Scientist: The target is a type II toxin-antitoxin system RelE/ParE family toxin from Myxococcia, possibly just one domain of it: MTRYRILPPAKEELRNASRWYEEQREGLGHVLLDEFEERLGLALEQPQAGTIVGVTARGLPIRRHRLRRFARYSILMFVDEDGTPTVLAFSHSSRDPEHWKDRIR

The starting antibody Fv, with heavy (HC) and light (LC) chains each numbered sequentially, is: VH: QVQLVESGPGLVQPSQSLSITCTVSGFSLTDYSVHWVRQSPGKGLEWLGVIYYSGNSFYNAAFISRLSITKDNSKSQVFFKMNSLQPNDTAVYYCDRANEYDDYLDYWGQGTLVTVSA VL: DVLMTQSPLSLPVSLGDQASISCRSSQTSELLRQGFPPEWYLQKPGQSPKLLIYKVSNRAYGVPDRFSGSGSGTDFTLKISRVEAEDLGVYYCFQNSILEDTFGGGTKLEIK

Co-folded model of the target and the binder:
Amino acid sequence: MTRYRILPPAKEELRNASRWYEEQREGLGHVLLDEFEERLGLALEQPQAGTIVGVTARGLPIRRHRLRRFARYSILMFVDEDGTPTVLAFSHSSRDPEHWKDRIR
Amino acid sequence: QVQLVESGPGLVQPSQSLSITCTVSGFSLTDYSVHWVRQSPGKGLEWLGVIYYSGNSFYNAAFISRLSITKDNSKSQVFFKMNSLQPNDTAVYYCDRANEYDDYLDYWGQGTLVTVSA
Amino acid sequence: DVLMTQSPLSLPVSLGDQASISCRSSQTSELLRQGFPPEWYLQKPGQSPKLLIYKVSNRAYGVPDRFSGSGSGTDFTLKISRVEAEDLGVYYCFQNSILEDTFGGGTKLEIK
Repeated sequence: MTRYRILPPAKEELRNASRWYEEQREGLGHVLLDEFEERLGLALEQPQAGTIVGVTARGLPIRRHRLRRFARYSILMFVDEDGTPTVLAFSHSSRDPEHWKDRIR
Repeated sequence: QVQLVESGPGLVQPSQSLSITCTVSGFSLTDYSVHWVRQSPGKGLEWLGVIYYSGNSFYNAAFISRLSITKDNSKSQVFFKMNSLQPNDTAVYYCDRANEYDDYLDYWGQGTLVTVSA
Repeated sequence: DVLMTQSPLSLPVSLGDQASISCRSSQTSELLRQGFPPEWYLQKPGQSPKLLIYKVSNRAYGVPDRFSGSGSGTDFTLKISRVEAEDLGVYYCFQNSILEDTFGGGTKLEIK
């Protein structure tokens, strides 16, 4: 009974980011994941928060939720037609701003 | 017809390296991640790692110092290499495709038995 | 690190019995448990494991409706309403998560 969903490419991005920071300093990958969880929780409680950065093919707003300490990372998410909040990306600011477009229908 | 087929050496001597090739068909490695799982009598199923469609790999922490997973998209092959084998590494080794949308392991190879002599 | 604790390890049954298999996740965050829901796999004798249930309660293609999954919090259950001979084998729960993917220890469903 999942209250929200994380798409597989977003899971990969989280794992890659966590490993990268863990390689920089032991424990830092866990700090990233703690902030991801905190930011995601706030986003789920406030579905109108975040900057709209696009729309799905069905016109649903895609909202960006920037991390605080790891400010180059953002959670991109939308609320699907069935009401399910969906994380489609954990995006680093250095990537193509539209790298996630093929993940939505 | 989605299929994954593991090809490995069968018998490995202690402290040697294991190499297994997973040959896939019916899907592209540029679209799907491939996981590795082994099964031993004492431990059941153990997840070992994944190679993502992007080419990045992520490993179980217990294996990270001796495991490498790579691939060749044009040959439809995933390569599993594990160093410093010991007898407790005796297991059936599987490669598995992750579902594109829900990330469950929807297709499994038949497995290849690797025995590390005692 | 996430552990999946499965019980029982062995479940002897008669054909036609109801069977129930439990799995507990050690993941303490409810939010992370919701985003990475557990799955169930069946390995019949001499075969590779096959997906039975994903996202807690969804049956995979071709899985009979006598199989059902449920769960809340850290506790997840697979039920078989009437065990048939083809259901015998080892059942594994599995949790995909951010830092690791983990199988439960397995439950062998076998005839009394």

Colleague: Every structure and outcome here is a computed prediction, not an experimental measurement.

Scientist: What does HC Y52S/Y53S do, in CDR-H2?

Colleague: It comes out behind in the prediction. HC Y52 rests against target E12 and hydrogen-bonds to target R15, while HC Y53 only grazes the surface. Serine at 52 bonds to that glutamate but no longer reaches the arginine, so the lost reach may be the cost.

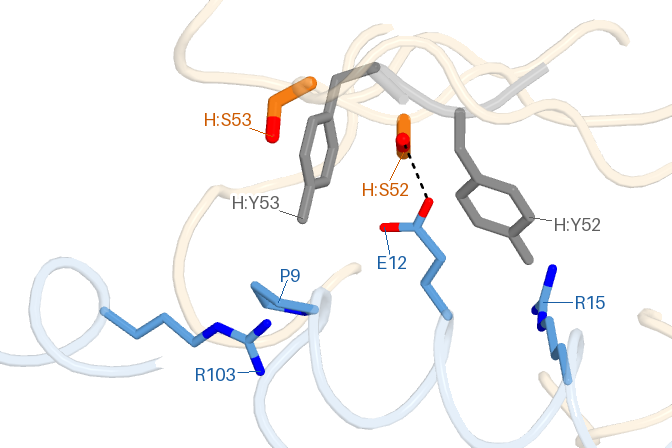
HC Y52S/Y53S near target E12 and R15, with old side chains gray, new ones orange and target residues blue. In every panel, a dashed line is a polar contact in that particular model; the text goes by what most predictions agree on, which may be fewer bonds.

Scientist: And HC F58D with LC S29R?

Colleague: The model sees little difference. In a shifted pose, HC 58 trades packing on target R15 and R19 for salt bridges to target R95 and R103. LC 29, in CDR-L1, swaps a hydrogen bond to target E37 for a salt bridge to target D34. The gains may simply offset the losses.

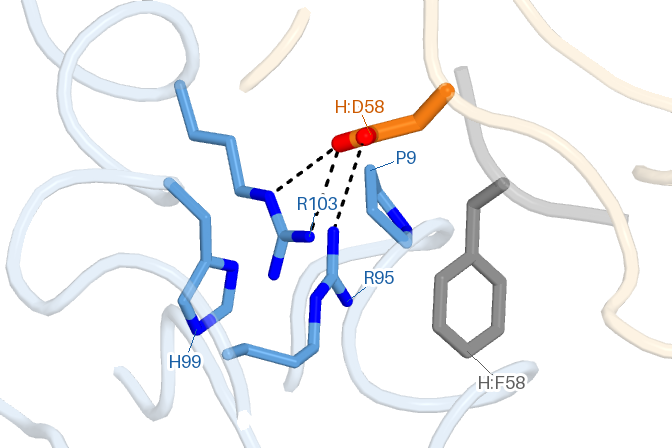
HC F58D near target R95 and R103, with the old binder overlaid on the new pose.

Scientist: How about HC S54Y with LC L99Q?

Colleague: Predicted binding is about level. HC Y54 keeps the serine's hydrogen bond to target E12 and adds packing on target P8 and P9. In CDR-L3, however, glutamine largely gives up the leucine's hydrophobic contact with target L33, perhaps cancelling that gain.

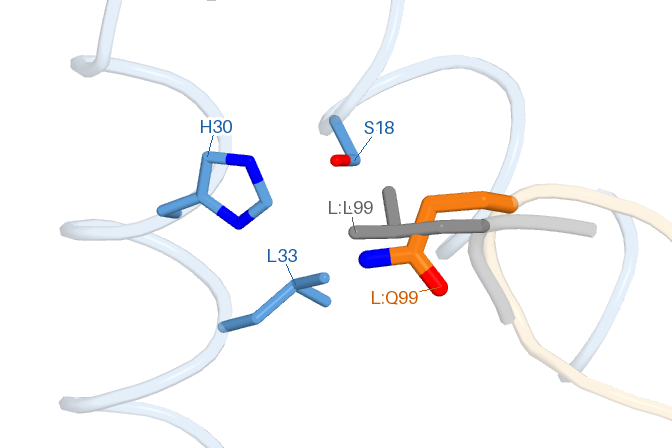
LC L99Q beside target H30 and L33.

Scientist: What about HC V50W/N56R?

Colleague: It ties with the parent sequence in silico. Both original residues make only glancing contact. HC W50 now lies against target P8 and P9, while HC R56 bonds to the target H99 backbone but sits near the like charges of target R95 and R103. The pose moves, and HC Y52 loses target E12 and R15.

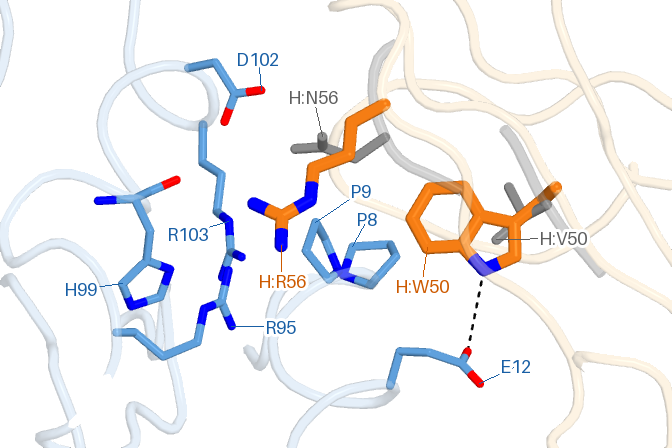
HC V50W/N56R near target P8, P9, R95 and R103, with the old binder overlaid on the new pose.

Scientist: Does HC Y53W with LC E100D change anything?

Colleague: Hardly, by the model. The larger ring settles on target P9, which the tyrosine only brushes, and the shorter CDR-L3 acid loses a marginal contact with target R15. Both positions look peripheral.

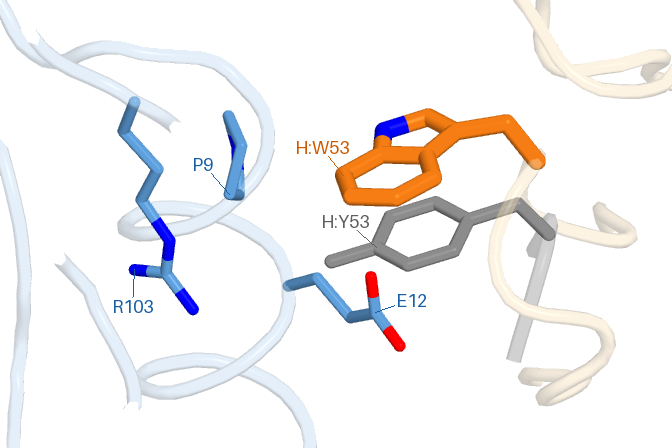
HC Y53W near target P9 and E12.

Scientist: And LC N96Y/E100D?

Colleague: The prediction stays roughly even. LC N96 hydrogen-bonds to target K11; tyrosine instead packs along target K11 and R15, bonding to the latter. LC D100 remains marginal. Nearby, LC I98 and L99 lose contact with target F36 and L33 respectively, possibly offsetting the new packing.

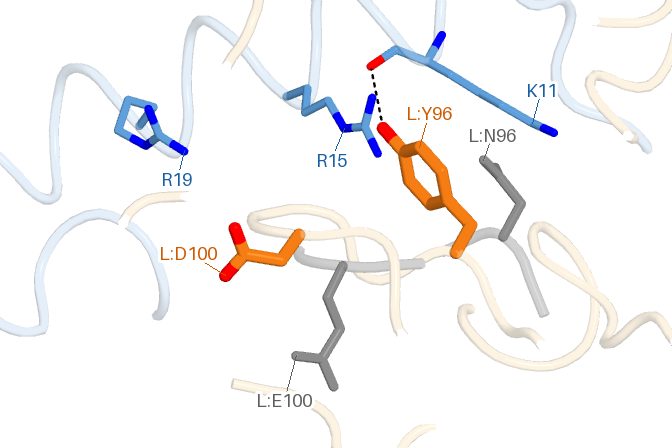
LC N96Y/E100D near target K11, R15 and R19.

Scientist: What happens with HC V50W/S57D?

Colleague: This variant is a poorer predicted binder. The tryptophan reaches target P8, but the pose shifts, HC 57 loses its backbone hydrogen bond to target R19, and HC Y52 and S54 leave target E12. Both variants carrying HC W50 shift, suggesting that its bulk repositions the loop.

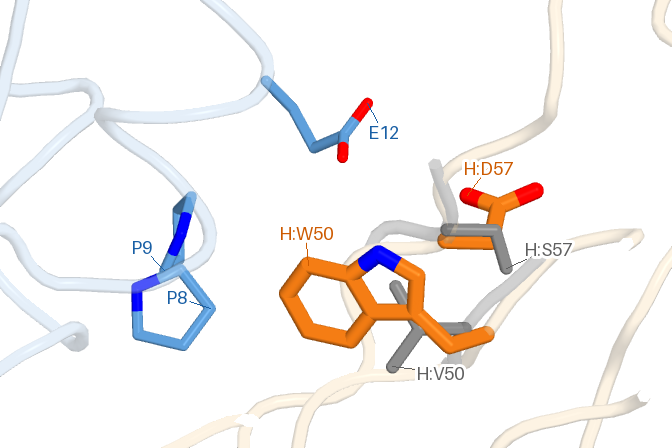
HC V50W/S57D near target P8, P9 and E12, with the old binder overlaid on the new pose.

Scientist: How does LC S97N/L99Y fare?

Colleague: It outperforms in silico and becomes the parent sequence. LC 97 keeps its backbone hydrogen bond with target R15 and adds one with target K11. Tyrosine at LC 99 preserves the packing on target L33, and HC F58 gains contact with target N16. Either mutation could be responsible.

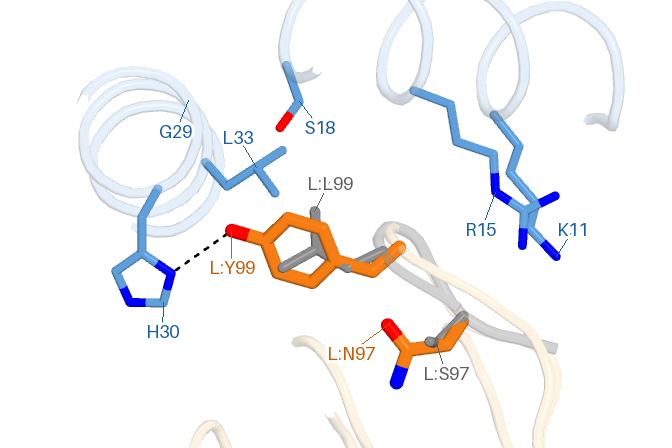
LC S97N/L99Y near target K11, R15 and L33.

Scientist: What about LC L32H/I98V?

Colleague: The pair is predicted to stabilize the complex, so it carries forward too. LC 32, in CDR-L1, goes from faint contact with target Y4 and E37 to nothing steady. The smaller LC V98 still meets target L14 but loses target L33 and a backbone bond to target R15. These contacts don't explain the gain.

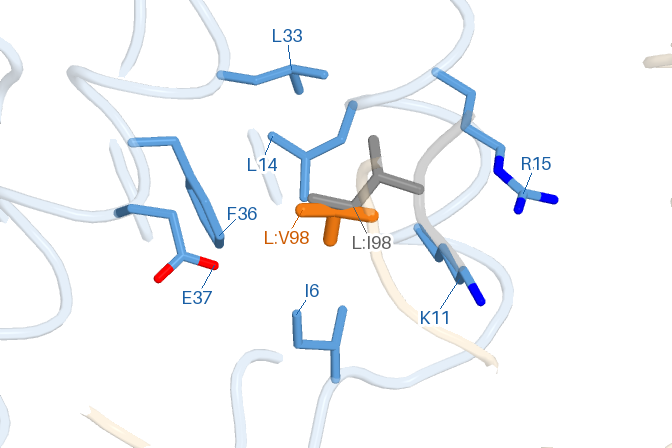
LC I98V among target L14, R15, L33 and F36.

Scientist: In CDR-H3, what does HC Y101L/D102S do?

Colleague: It falls far behind in the prediction. In the parent sequence, HC Y101 lies against target R5, L7 and R105 and hydrogen-bonds to target D80, while HC D102 forms a salt bridge with target R5. Leucine and serine scarcely reach this patch, so losing both packing and charge pairing is the likely cause.

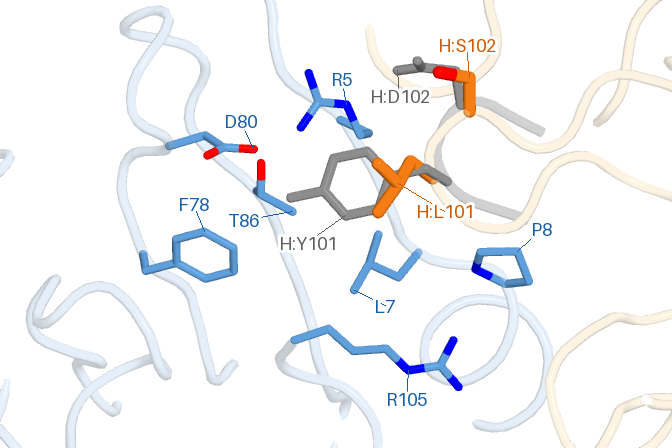
HC Y101L/D102S near target R5, L7, D80 and R105.

Scientist: And HC Y101W/D102N?

Colleague: That is much less likely to bind, by the model. Tryptophan keeps the packing and adds target F78, but lacks the bond to target D80. Asparagine offers target R5 only a neutral hydrogen bond. Packing alone seems insufficient, though the two polar losses can't be separated.

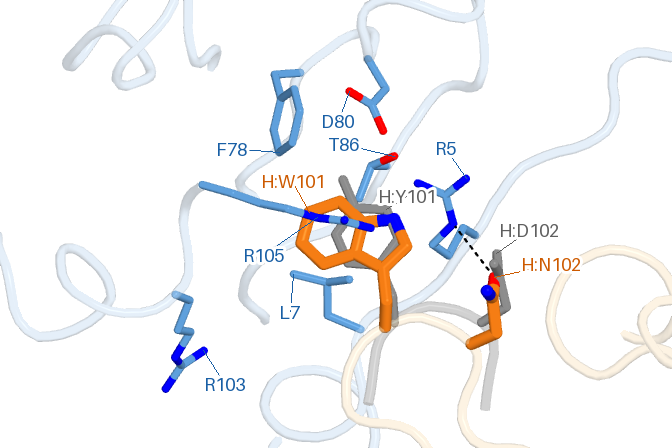
HC Y101W/D102N near target R5, L7, F78 and D80.

Scientist: What about HC F58L/D103H?

Colleague: It underperforms badly in silico. In the parent sequence, HC F58 covers target R15, N16 and R19, and HC D103 pairs with target K11. The variant has no reliably placed complex, so blaming the missing ring or charge is only inference. The earlier variant with HC F58D holds level, so that ring isn't always required.

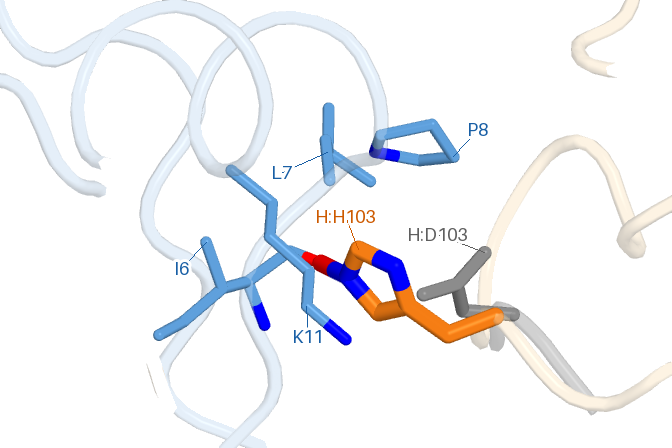
HC D103H near target P8 and K11.

Scientist: How does LC N58D/N97S do?

Colleague: It is a better predicted binder and becomes the parent sequence. LC 58, in CDR-L2, goes from no stable contact to a salt bridge with target R3. LC 97 returns to serine, now bonding to target Y4 instead of target K11 and R15. LC H32 also gains a hydrogen bond to target E37. The new charge pair plausibly helps, but no variant isolates it.

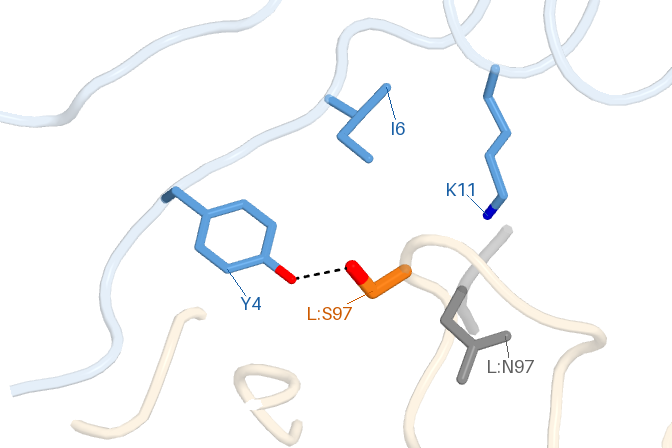
LC N97S near target Y4, I6 and K11.

Scientist: And HC Y52R with LC Y99D?

Colleague: They are predicted to destabilize the complex severely, and the model finds no dependable arrangement. HC Y52 packs on target P8, E12 and R15; LC Y99 packs on target L33 and E37 and bonds to target D34. The mutations may put positive charge beside the target's arginine and negative charge beside its acids, while removing both rings.

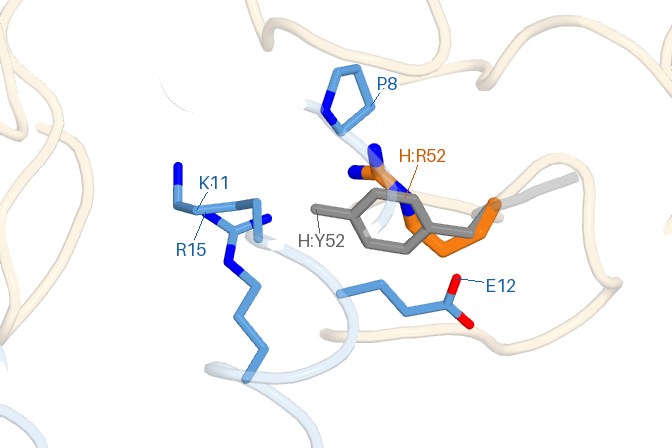
HC Y52R near target E12 and R15, with the variant overlaid on the earlier design's pose.

Scientist: What does HC Y101K with LC G35P give?

Colleague: It comes out behind in the prediction. Lysine forms a salt bridge with target D80, but loses the tyrosine's contact with target R105 and brings positive charge close to target R5. In CDR-L1, LC 35 loses its backbone hydrogen bond to target Y4, perhaps because proline is rigid and lacks an amide hydrogen.

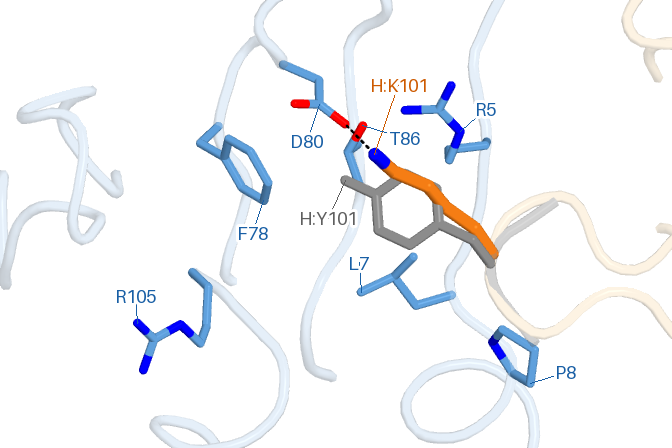
HC Y101K near target R5, L7 and D80.

Scientist: Which design is best overall?

Colleague: The one carrying LC L32H/N58D/I98V/L99Y, with HC unchanged. It is a far better predicted binder than the start, with a confidently modelled interface: VH: QVQLVESGPGLVQPSQSLSITCTVSGFSLTDYSVHWVRQSPGKGLEWLGVIYYSGNSFYNAAFISRLSITKDNSKSQVFFKMNSLQPNDTAVYYCDRANEYDDYLDYWGQGTLVTVSA VL: DVLMTQSPLSLPVSLGDQASISCRSSQTSELHRQGFPPEWYLQKPGQSPKLLIYKVSDRAYGVPDRFSGSGSGTDFTLKISRVEAEDLGVYYCFQNSVYEDTFGGGTKLEIK

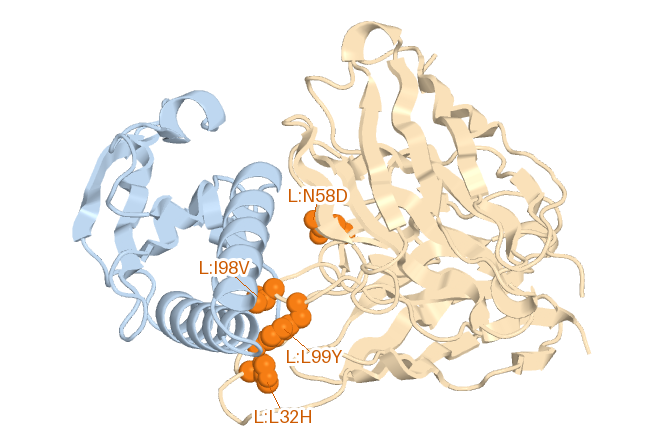
The final complex, with the target pale blue, the binder pale orange and side chains differing from the start as orange spheres.

Scientist: So what does this target want from a binder?

Colleague: The predictions favor acids facing its arginines: HC D102 at target R5, LC D58 at target R3 and LC D101 at target R15. They favor tyrosines that both pack and hydrogen-bond: HC Y101 at target L7 and D80, HC Y52 at target E12 and R15, and LC Y99 at target L33 and D34. Hydrophobic LC V98 suits target L33 and F36, while HC F58 and LC G35 supply packing and backbone bonding respectively.

Since the mutations come in pairs, individual roles remain inferred. Still, the predictions argue against replacing those tyrosines, removing the acids at HC 102 and 103, putting proline at LC 35, or placing like charges beside target R5, R15 or D34. Extra bulk at HC 50, 53 or 54 brings no predicted gain in these variants.